The target is Immunity protein 70 from Sphingobacteriaceae.

Target sequence: MTGLKVGPIFYGIGTGSFLHCFFSNIAYHLEGNRWGNIYPTLMNKLYKGNLPNGDINKAKKELEEIKERFKMIMPDQVIWDIENPEQRPPWGDKIAERITNLSNYFYTSDGKDLFDVLFTSFETALKVKKDVSITSL

Starting nanobody, numbered sequentially along the chain: QVQLVQSGGGLVQAGGSLRLSCAASVRVERAIFIGWYRQAPGKQRELVADIKSSGSTNYADSGKGRFTISRDNAKNTVYLQMNRLKPEDTAVYYCHAYWFSEGYGEAWGQGTQVTVSS

Modelled complex:
């Protein structure tokens, strides 16, 4: 289980491959295959393992823009892995009608909206003045 | 391969009540949403109510105030309590759920007829 650690708090996400999938879609669709070119705080700090507390507001703004831009990307445009963009996600293409774009496409293993989990972890970290780290349990 | 097994339904006079049940073969609290659609003859299928993994509920206007959705995680079951039934509620009711992880995806129950006589 890979997730986000904020002090003693752990926010579960899923597999490392699933987390890579989420960031791959940012790089592929929004950054022209140039990892971190537009959203370096998320792509090169958080994804590299640690988002310093002083960078959280910048990462939050990046994530807000990403969510808004993902509204223009249809679910069938999702990629699994930027290194293999033709590979389809392992859960297949049977997507419920209410999943309309990439802004409402990604969910944690316990069924929570991934954007909500990320924003919640950022708000908690700002409140308690801690970093956000990627951790595997 | 997820199974949604429905029970309940049947014939009831207007003003009566019914409770629909939907038992899942996997954990219902992990569903992104689970609930009911209905389809009357010649009409489009419409959402009636659902419940999200968080426990948040959503109701269509047609049943708001009369219908209550609930979830029993220990039994992997969701319920739709339908009160003050009207002839317009006559339809086939389908349990519907969506899971993201583990390849479960979208699932539909077999459908149950609800008939409300005047």
């Amino acid at each position: 289980m890979t997730g986000l650690k904020v002090g003693p708090i752990f926010y579960g996400i899923g597999t490392g491959s699933f987390l890579h999938c989420f960031f791959s879609n940012i790089a592929y669709h929004l950054e022209g295959n140039r990892w971190g070119n537009i959203y370096p705080t998320l792509m090169n700090k958080l994804y590299k393992g640690n988002l310093p507390n002083g960078d959280i507001n910048k990462a939050k703004k990046e994530l807000e823009e990403i969510k808004e831009r993902f509204k223009m990307i249809m679910p069938d445009q999702v990629i699994w892995d930027i290194e293999n963009p033709e590979q389809r996600p392992p859960w297949g293409d049977k997507i419920a009608e209410r999943i309309t774009n990439l802004s409402n496409y990604f969910y944690t293993s316990d069924g929570k909206d991934l954007f909500d989990v990320l924003f919640t972890s950022f708000e908690t970290a700002l409140k308690v003045k801690k970093d956000v780290s990627i951790t595997s349990l | 391969q997820v199974q949604l097994v429905q029970s309940g339904g049947g014939l009831v006079q207007a003003g009566g009540s019914l409770r629909l049940s939907c038992a899942a073969s996997v954990r219902v609290e992990r569903a992104i949403f689970i609930g009911w659609y209905r389809q009357a003859p010649g009409k489009q299928r419409e959402l009636v109510a659902d419940i999200k993994s968080s426990g948040s509920t959503n109701y269509a206007d047609s049943g708001k105030g009369r219908f209550t959705i609930s979830r029993d995680n220990a039994k992997n079951t969701v319920y739709l309590q339908m009160n003050r039934l009207k002839p317009e509620d006559t339809a086939v009711y389908y349990c519907h759920a969506y899971w993201f992880s583990e390849g479960y995806g979208e699932a539909w129950g077999q459908g149950t007829q609800v008939t409300v006589s005047s």

All structures and binding outcomes described here are computed predictions, and none comes from an experiment.

The first mutant carries Ile32→Phe and Phe33→Glu in CDR1, and is predicted to bind worse than its parent, the starting nanobody. In the parent, Ile32 rests against the target's Tyr107 and Gly111, and Phe33 against its Ala96 and Arg98. The mutant cannot be placed reliably, so its contacts are unknown. Crowding at position 32 or loss of the ring at 33 could be responsible.

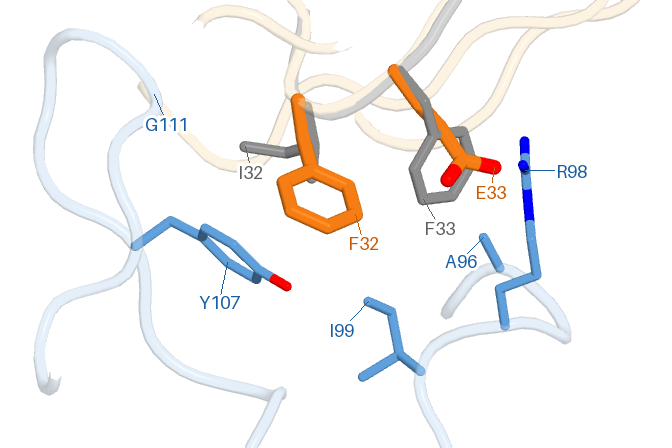
Ile32→Phe and Phe33→Glu overlaid on the parent's pose, with old side chains gray, new ones orange, and target Ala96, Arg98, Tyr107 and Gly111 blue. In every panel, a dashed line is a polar contact in that particular model; the text goes by what most predictions agree on, which may be fewer bonds.

Pairing Ser53→His with Phe100→Leu is expected to reduce affinity. The parent's Ser53, in CDR2, hydrogen-bonds to the backbone of target Gly111, while Phe100, in CDR3, sits among the target's aromatic Phe18, Trp91, Tyr105, Phe106 and Tyr107. No dependable pose emerges for the mutant. Histidine may be too bulky to replace serine, and leucine may give up aromatic contact without offering anything in return.

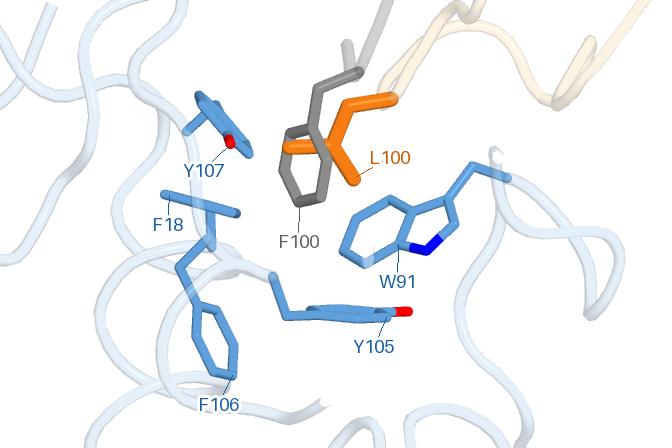
Phe100→Leu among target Phe18, Trp91, Tyr105, Phe106 and Tyr107.

With Ser53→Gly and Phe100→Trp, predicted binding is weaker. Glycine removes the hydroxyl that can bond to target Gly111, and tryptophan brings a larger ring to the target's aromatic cluster. The mutant's placement is uncertain, so a lost hydrogen bond and an overfilled site are both only possibilities.

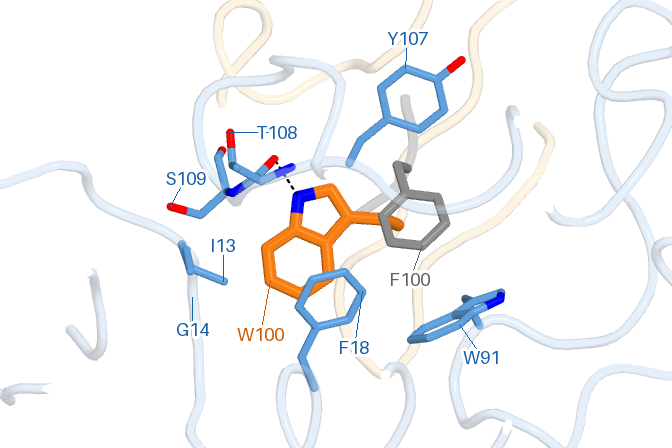
Phe100→Trp near target Phe18, Trp91, Tyr107, Thr108 and Ser109.

The mutant with Ser53→Thr and Tyr98→Arg is expected to be a weaker binder. The parent's Tyr98, in CDR3, lies against the target's nonpolar Ala96 and Ile99. Although the new contacts are unresolved, arginine plausibly suits this patch poorly, since it replaces a flat ring with a flexible, charged chain. Threonine also adds a methyl group where serine fits against target Gly111.

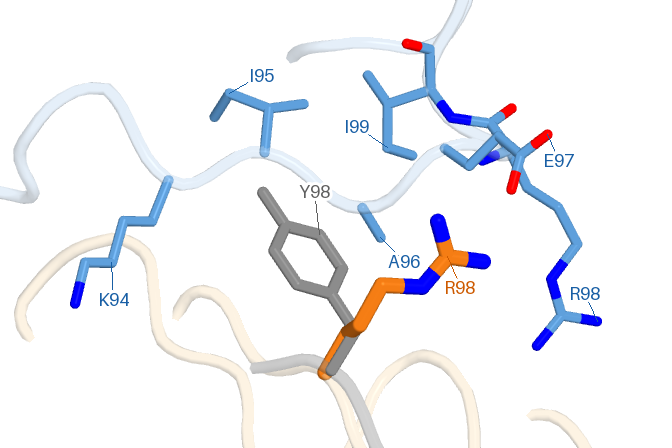
Binder Tyr98→Arg overlaid on the parent's pose, beside the target stretch from Lys94 to Ile99.

Combining Ile32→Pro with Phe100→Gln gives a mutant predicted to bind far better. Pro32 keeps isoleucine's contacts with target Tyr107 and Gly111. Gln100 gives up target Phe18 but still lies against Trp91, Phe106 and Tyr107, and now hydrogen-bonds to the backbone of Tyr105 and Tyr107. Its amide can both donate and accept hydrogen bonds, which probably suits the main chain exposed among these rings.

Elsewhere, binder Phe33 gains contact with target Ile99, and binder Ser101 bonds to the backbone of target Thr108 and settles against Ser109. Proline may help by stiffening CDR1, so the credit cannot be divided. Both swaps are carried into the new parent.

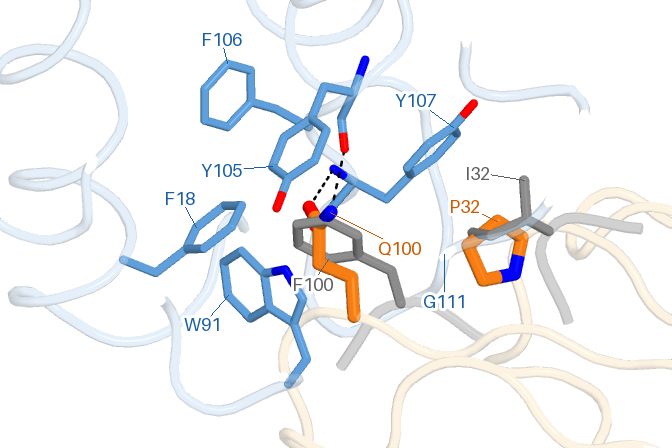
Phe100→Gln and Ile32→Pro with target Phe18, Trp91, Tyr105, Phe106, Tyr107 and Gly111.

Against this parent, Phe33→Ala with Gln100→Val is expected to reduce affinity sharply. Alanine removes the ring that covers target Ala96, Arg98 and Ile99, and valine has no side-chain group able to bond to the backbone of target Tyr105 and Tyr107. Either loss could matter, but there is no trustworthy model of the complex to distinguish them.

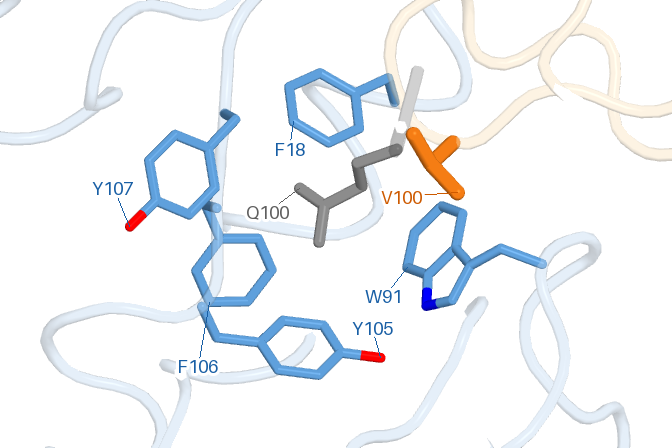
Gln100→Val beside target Phe18, Trp91, Tyr105, Phe106 and Tyr107.

When Ser54→Asp accompanies Gln100→Phe, predicted binding is much weaker. The parent's Ser54 has no consistent contact with the target, whereas restoring phenylalanine removes the amide that bonds to target Tyr105 and Tyr107. This suggests that glutamine matters even with Pro32 present. Still, the mutant's pose is unsettled, and the new charge at 54 may contribute.

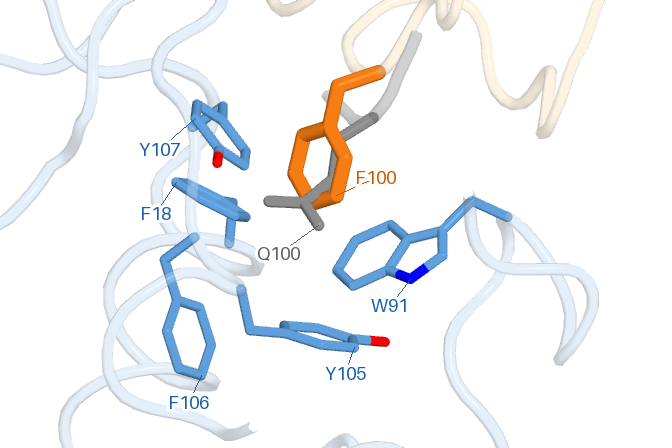
Gln100→Phe with target Phe18, Trp91, Tyr105, Phe106 and Tyr107.

A mutant bearing Glu29→Leu and Gly105→Arg is predicted to bind far worse. In the parent, Glu29 only grazes target Asp110, and Gly105 only brushes target Trp91 and Lys94. Such light contacts do not explain so large an effect, and the mutant has no reliable pose. Repulsion between the new arginine and target Lys94 is one conjecture.

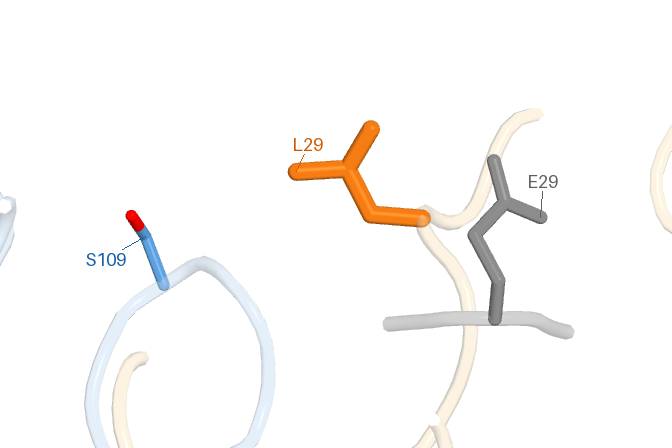
Glu29→Leu overlaid on the parent's pose, near target Ser109.

The CDR2 swaps Asp50→Thr and Ser53→Thr are expected to make a much weaker binder. The parent's Asp50 forms a salt bridge with target Arg98, which neutral threonine cannot reproduce. At 53, threonine retains a hydroxyl, but its branch may hinder the approach to target Gly111. The lost charge pair is a likely contributor, though the mutant's contacts cannot be established.

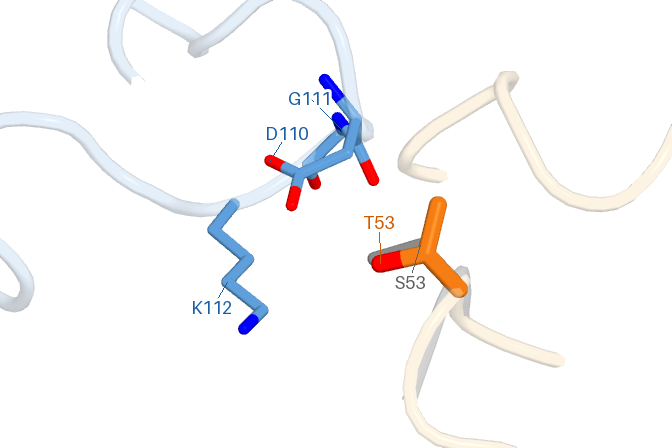
Ser53→Thr overlaid on the parent's pose, beside target Asp110, Gly111 and Lys112.

For Ser53→Leu with Ser101→Asn, predicted binding is far weaker. Leu53 loses the hydrogen bond to target Gly111 and leans on Asp110 instead. Asn101 trades serine's bonds to the backbone of target Thr108 and Ser109 for a bond to that of Tyr107, while touching Phe18, Thr108 and Ser109. The new contacts apparently fail to replace what the small serines provide.

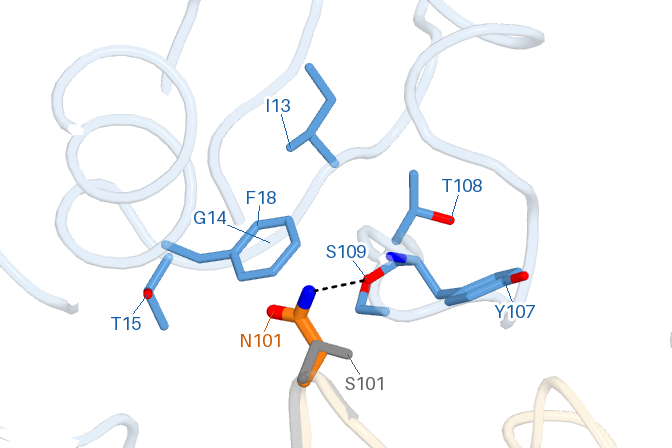
Ser101→Asn near target Phe18, Tyr107, Thr108 and Ser109.

Introducing Pro32→Val and Gly105→Leu is expected to reduce affinity. Valine meets target Tyr107 and Gly111 as proline does, and Leu105 lies against target Trp91, Lys94 and Ile95, a surface glycine hardly reaches. However, binder Phe33 loses target Ile99, binder Gln100 loses target Phe106, and binder Ser101 loses its bond to target Thr108. Added contact in one place may come at the price of a poorer fit elsewhere.

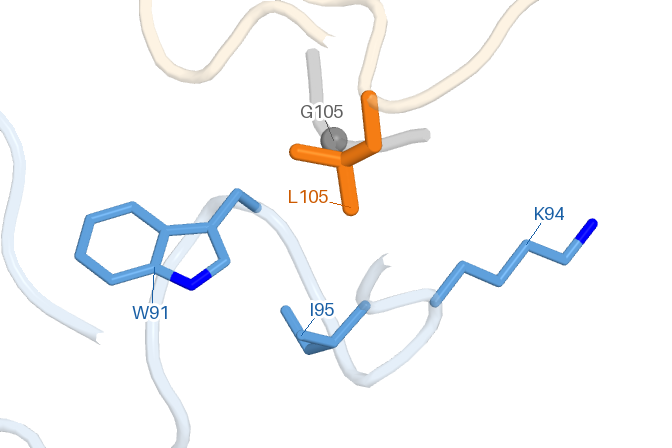
Gly105→Leu beside target Trp91, Lys94 and Ile95.

With Glu102→His and Gly103→Val in CDR3, the nanobody is predicted to bind worse. Glu102 only skims target Ser109, whereas His102 makes a main-chain hydrogen bond with the backbone of target Trp91. Val103, like glycine, scarcely meets target Pro90 and Trp91. Meanwhile, binder Ser101 loses its bonds to target Thr108 and Ser109, and binder Phe33 loses target Ala96. A shift in the loop may cost more than the new bond returns.

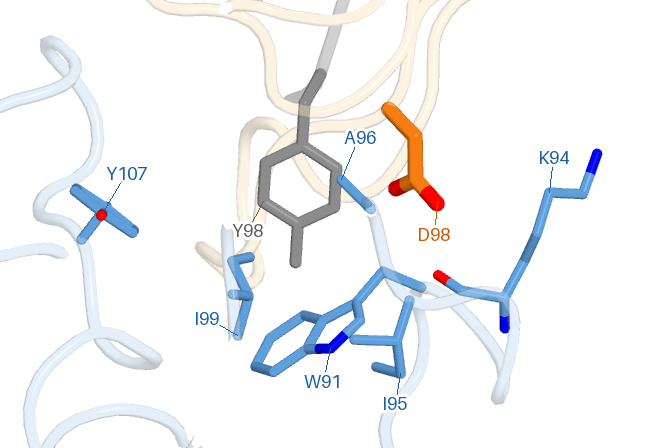
Glu102→His and Gly103→Val near target Pro90, Trp91 and Ser109.

Together, Arg30→Asn and Tyr98→Asp are expected to reduce affinity greatly. The parent's Arg30 has only glancing contact with target Ser109, Asp110 and Gly111, but its Tyr98 covers target Ile95, Ala96 and Ile99. A short, charged aspartate is costly to bury against nonpolar groups, making it the likelier cause, although the mutant cannot be positioned with confidence.

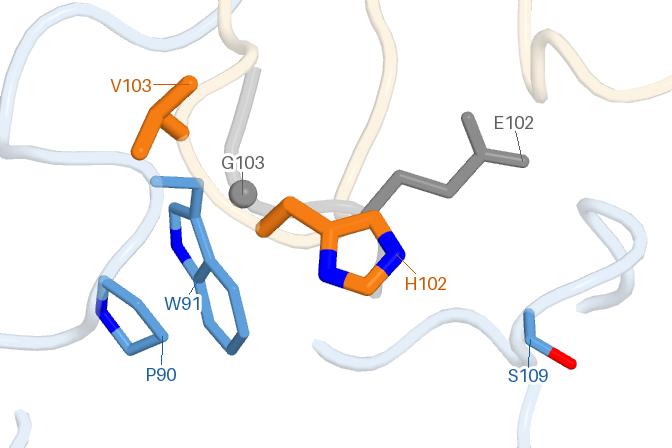
Tyr98→Asp beside target Ile95, Ala96 and Ile99.

Joining Arg30→Asn to Ser101→Met is expected to enhance affinity. Asn30 rests against target Asp110, which arginine only brushes. Met101 gives up serine's hydrogen bonds and merely grazes target Trp91 and Ser109. In exchange, binder Glu102 now contacts target Pro90, and binder Gly103 bonds to that proline, backbone to backbone. The benefit may come from a repositioned CDR3, from Asn30, or from both. Asn30 is evidently tolerated, which further implicates Tyr98→Asp in the earlier pairing. This mutant becomes the parent.

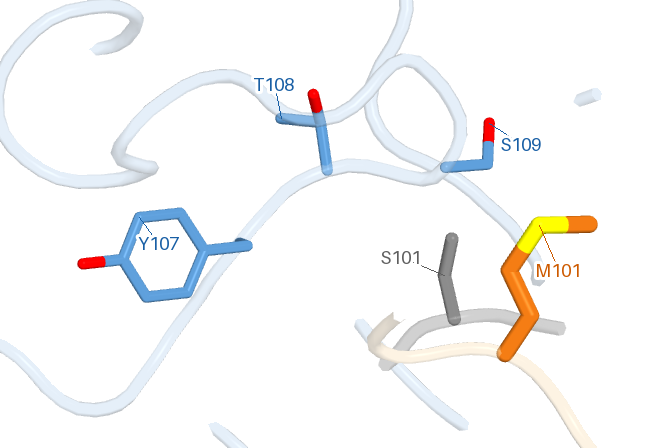
Ser101→Met near target Tyr107, Thr108 and Ser109.

The swaps Phe33→Val and Glu106→Pro yield a mutant predicted to bind far worse. The parent's Phe33 spans target Ala96, Arg98, Ile99 and Tyr107, while its Glu106 touches target Ile95 and shares a backbone hydrogen bond with target Lys94. The new arrangement is uncertain, but valine offers less surface than a ring, and proline, which lacks a backbone NH, may disrupt the main-chain pairing.

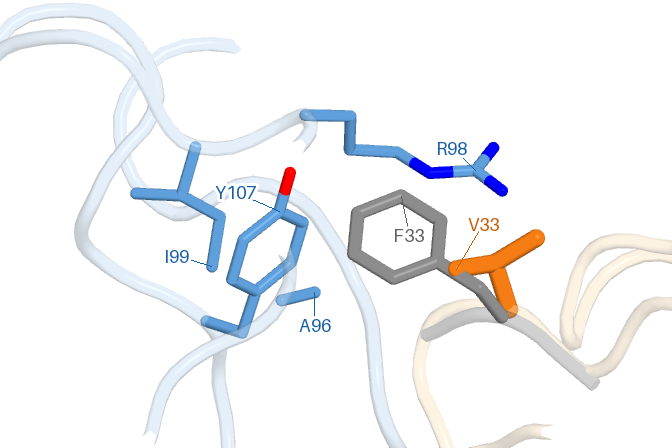
Phe33→Val overlaid on the parent's pose, with target Ala96, Arg98, Ile99 and Tyr107.

After Ser53→Asn and Glu106→Leu, predicted binding is much weaker. Asn53 still touches target Gly111, but its hydrogen bond moves to the backbone of Asp110. Leu106 lies against target Lys94 and Ile95 without the parent's main-chain bond, and binder Gly103 loses its bond to target Pro90. The swaps appear to unsettle CDR3, showing how a side-chain change can cost backbone interactions.

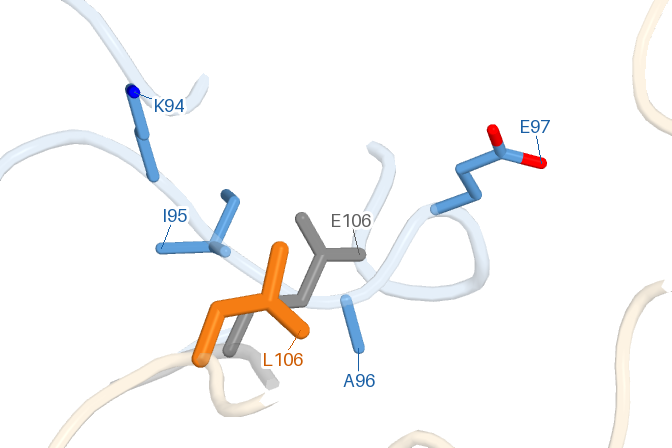
Glu106→Leu beside target Lys94, Ile95, Ala96 and Glu97.

A nanobody with Tyr98→Phe and Glu102→Asp is expected to be a far weaker binder. Phe98 keeps target Ile95 and Ile99 but loses Ala96, and the shorter Asp102 no longer reaches target Pro90. Binder Phe33 and Gln100 both lose their packing against target Tyr107, and a new hydrogen bond from binder Tyr37 to target Arg98 seems insufficient to compensate. Even conservative swaps may alter how the whole interface sits.

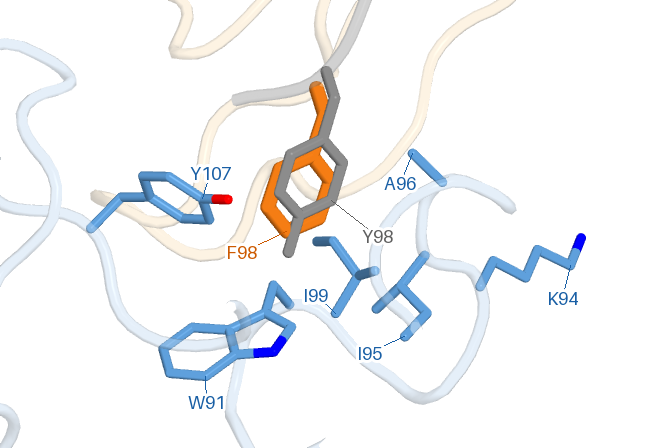
Tyr98→Phe near target Ile95, Ala96, Ile99 and Tyr107.

Making Phe33→Glu and Ser53→Lys is expected to reduce affinity steeply. Glutamate could in principle pair with target Arg98, but it removes the ring that also meets target Ala96, Ile99 and Tyr107. Lysine is probably too long to mimic serine at target Gly111. With no credible pose for the mutant, both explanations remain inferences.

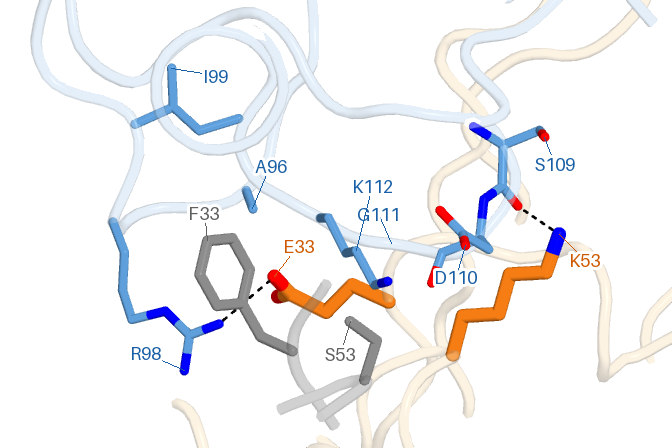
Phe33→Glu and Ser53→Lys with target Ala96, Arg98, Ile99, Asp110 and Gly111.

The best design overall carries Arg30→Asn, Ile32→Pro, Phe100→Gln and Ser101→Met. It is predicted to bind far better than the starting nanobody, and its interface is modelled with moderate confidence.

Final sequence: QVQLVQSGGGLVQAGGSLRLSCAASVRVENAPFIGWYRQAPGKQRELVADIKSSGSTNYADSGKGRFTISRDNAKNTVYLQMNRLKPEDTAVYYCHAYWQMEGYGEAWGQGTQVTVSS

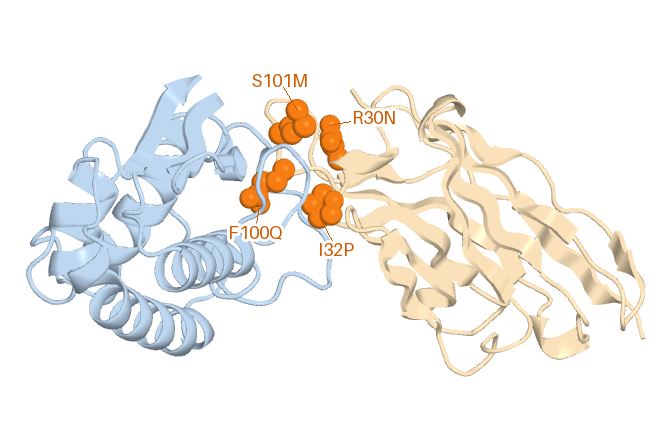
The final complex, with the target pale blue, the binder pale orange and the side chains that differ from the start as orange spheres.

For this target, the predictions favor a binder that hydrogen-bonds to exposed loop backbone while covering the nonpolar surface nearby. Glutamine at binder position 100 does both, bonding to target Tyr105 and Tyr107 amid aromatic side chains. It is favored together with Pro32, which lies against target Tyr107 and Gly111. A small serine at 53 suits target Gly111, and the main chain of binder Gly103 and Glu106 pairs with target Pro90 and Lys94, respectively. Binder Asn30 and Met101 are favored as a pair, although methionine itself makes little contact.

The predictions also favor keeping the binder's aromatic Phe33 and Tyr98 over the patch around target Ala96 and Ile99. Complementary charges lie alongside, with binder Asp50 meeting target Arg98 and the untested framework Arg45 meeting target Glu97.

Mutants predicted to bind worse include those with smaller or charged residues at 33 or 98, nonpolar replacements for Gln100, any tested substitute for Ser53 or Glu106, a neutral residue at 50, or added bulk at 103 or 105. Because every swap comes paired with another, these preferences are inferred from combinations. Across them, a new local contact is seldom favored when it comes with the loss of established contacts elsewhere.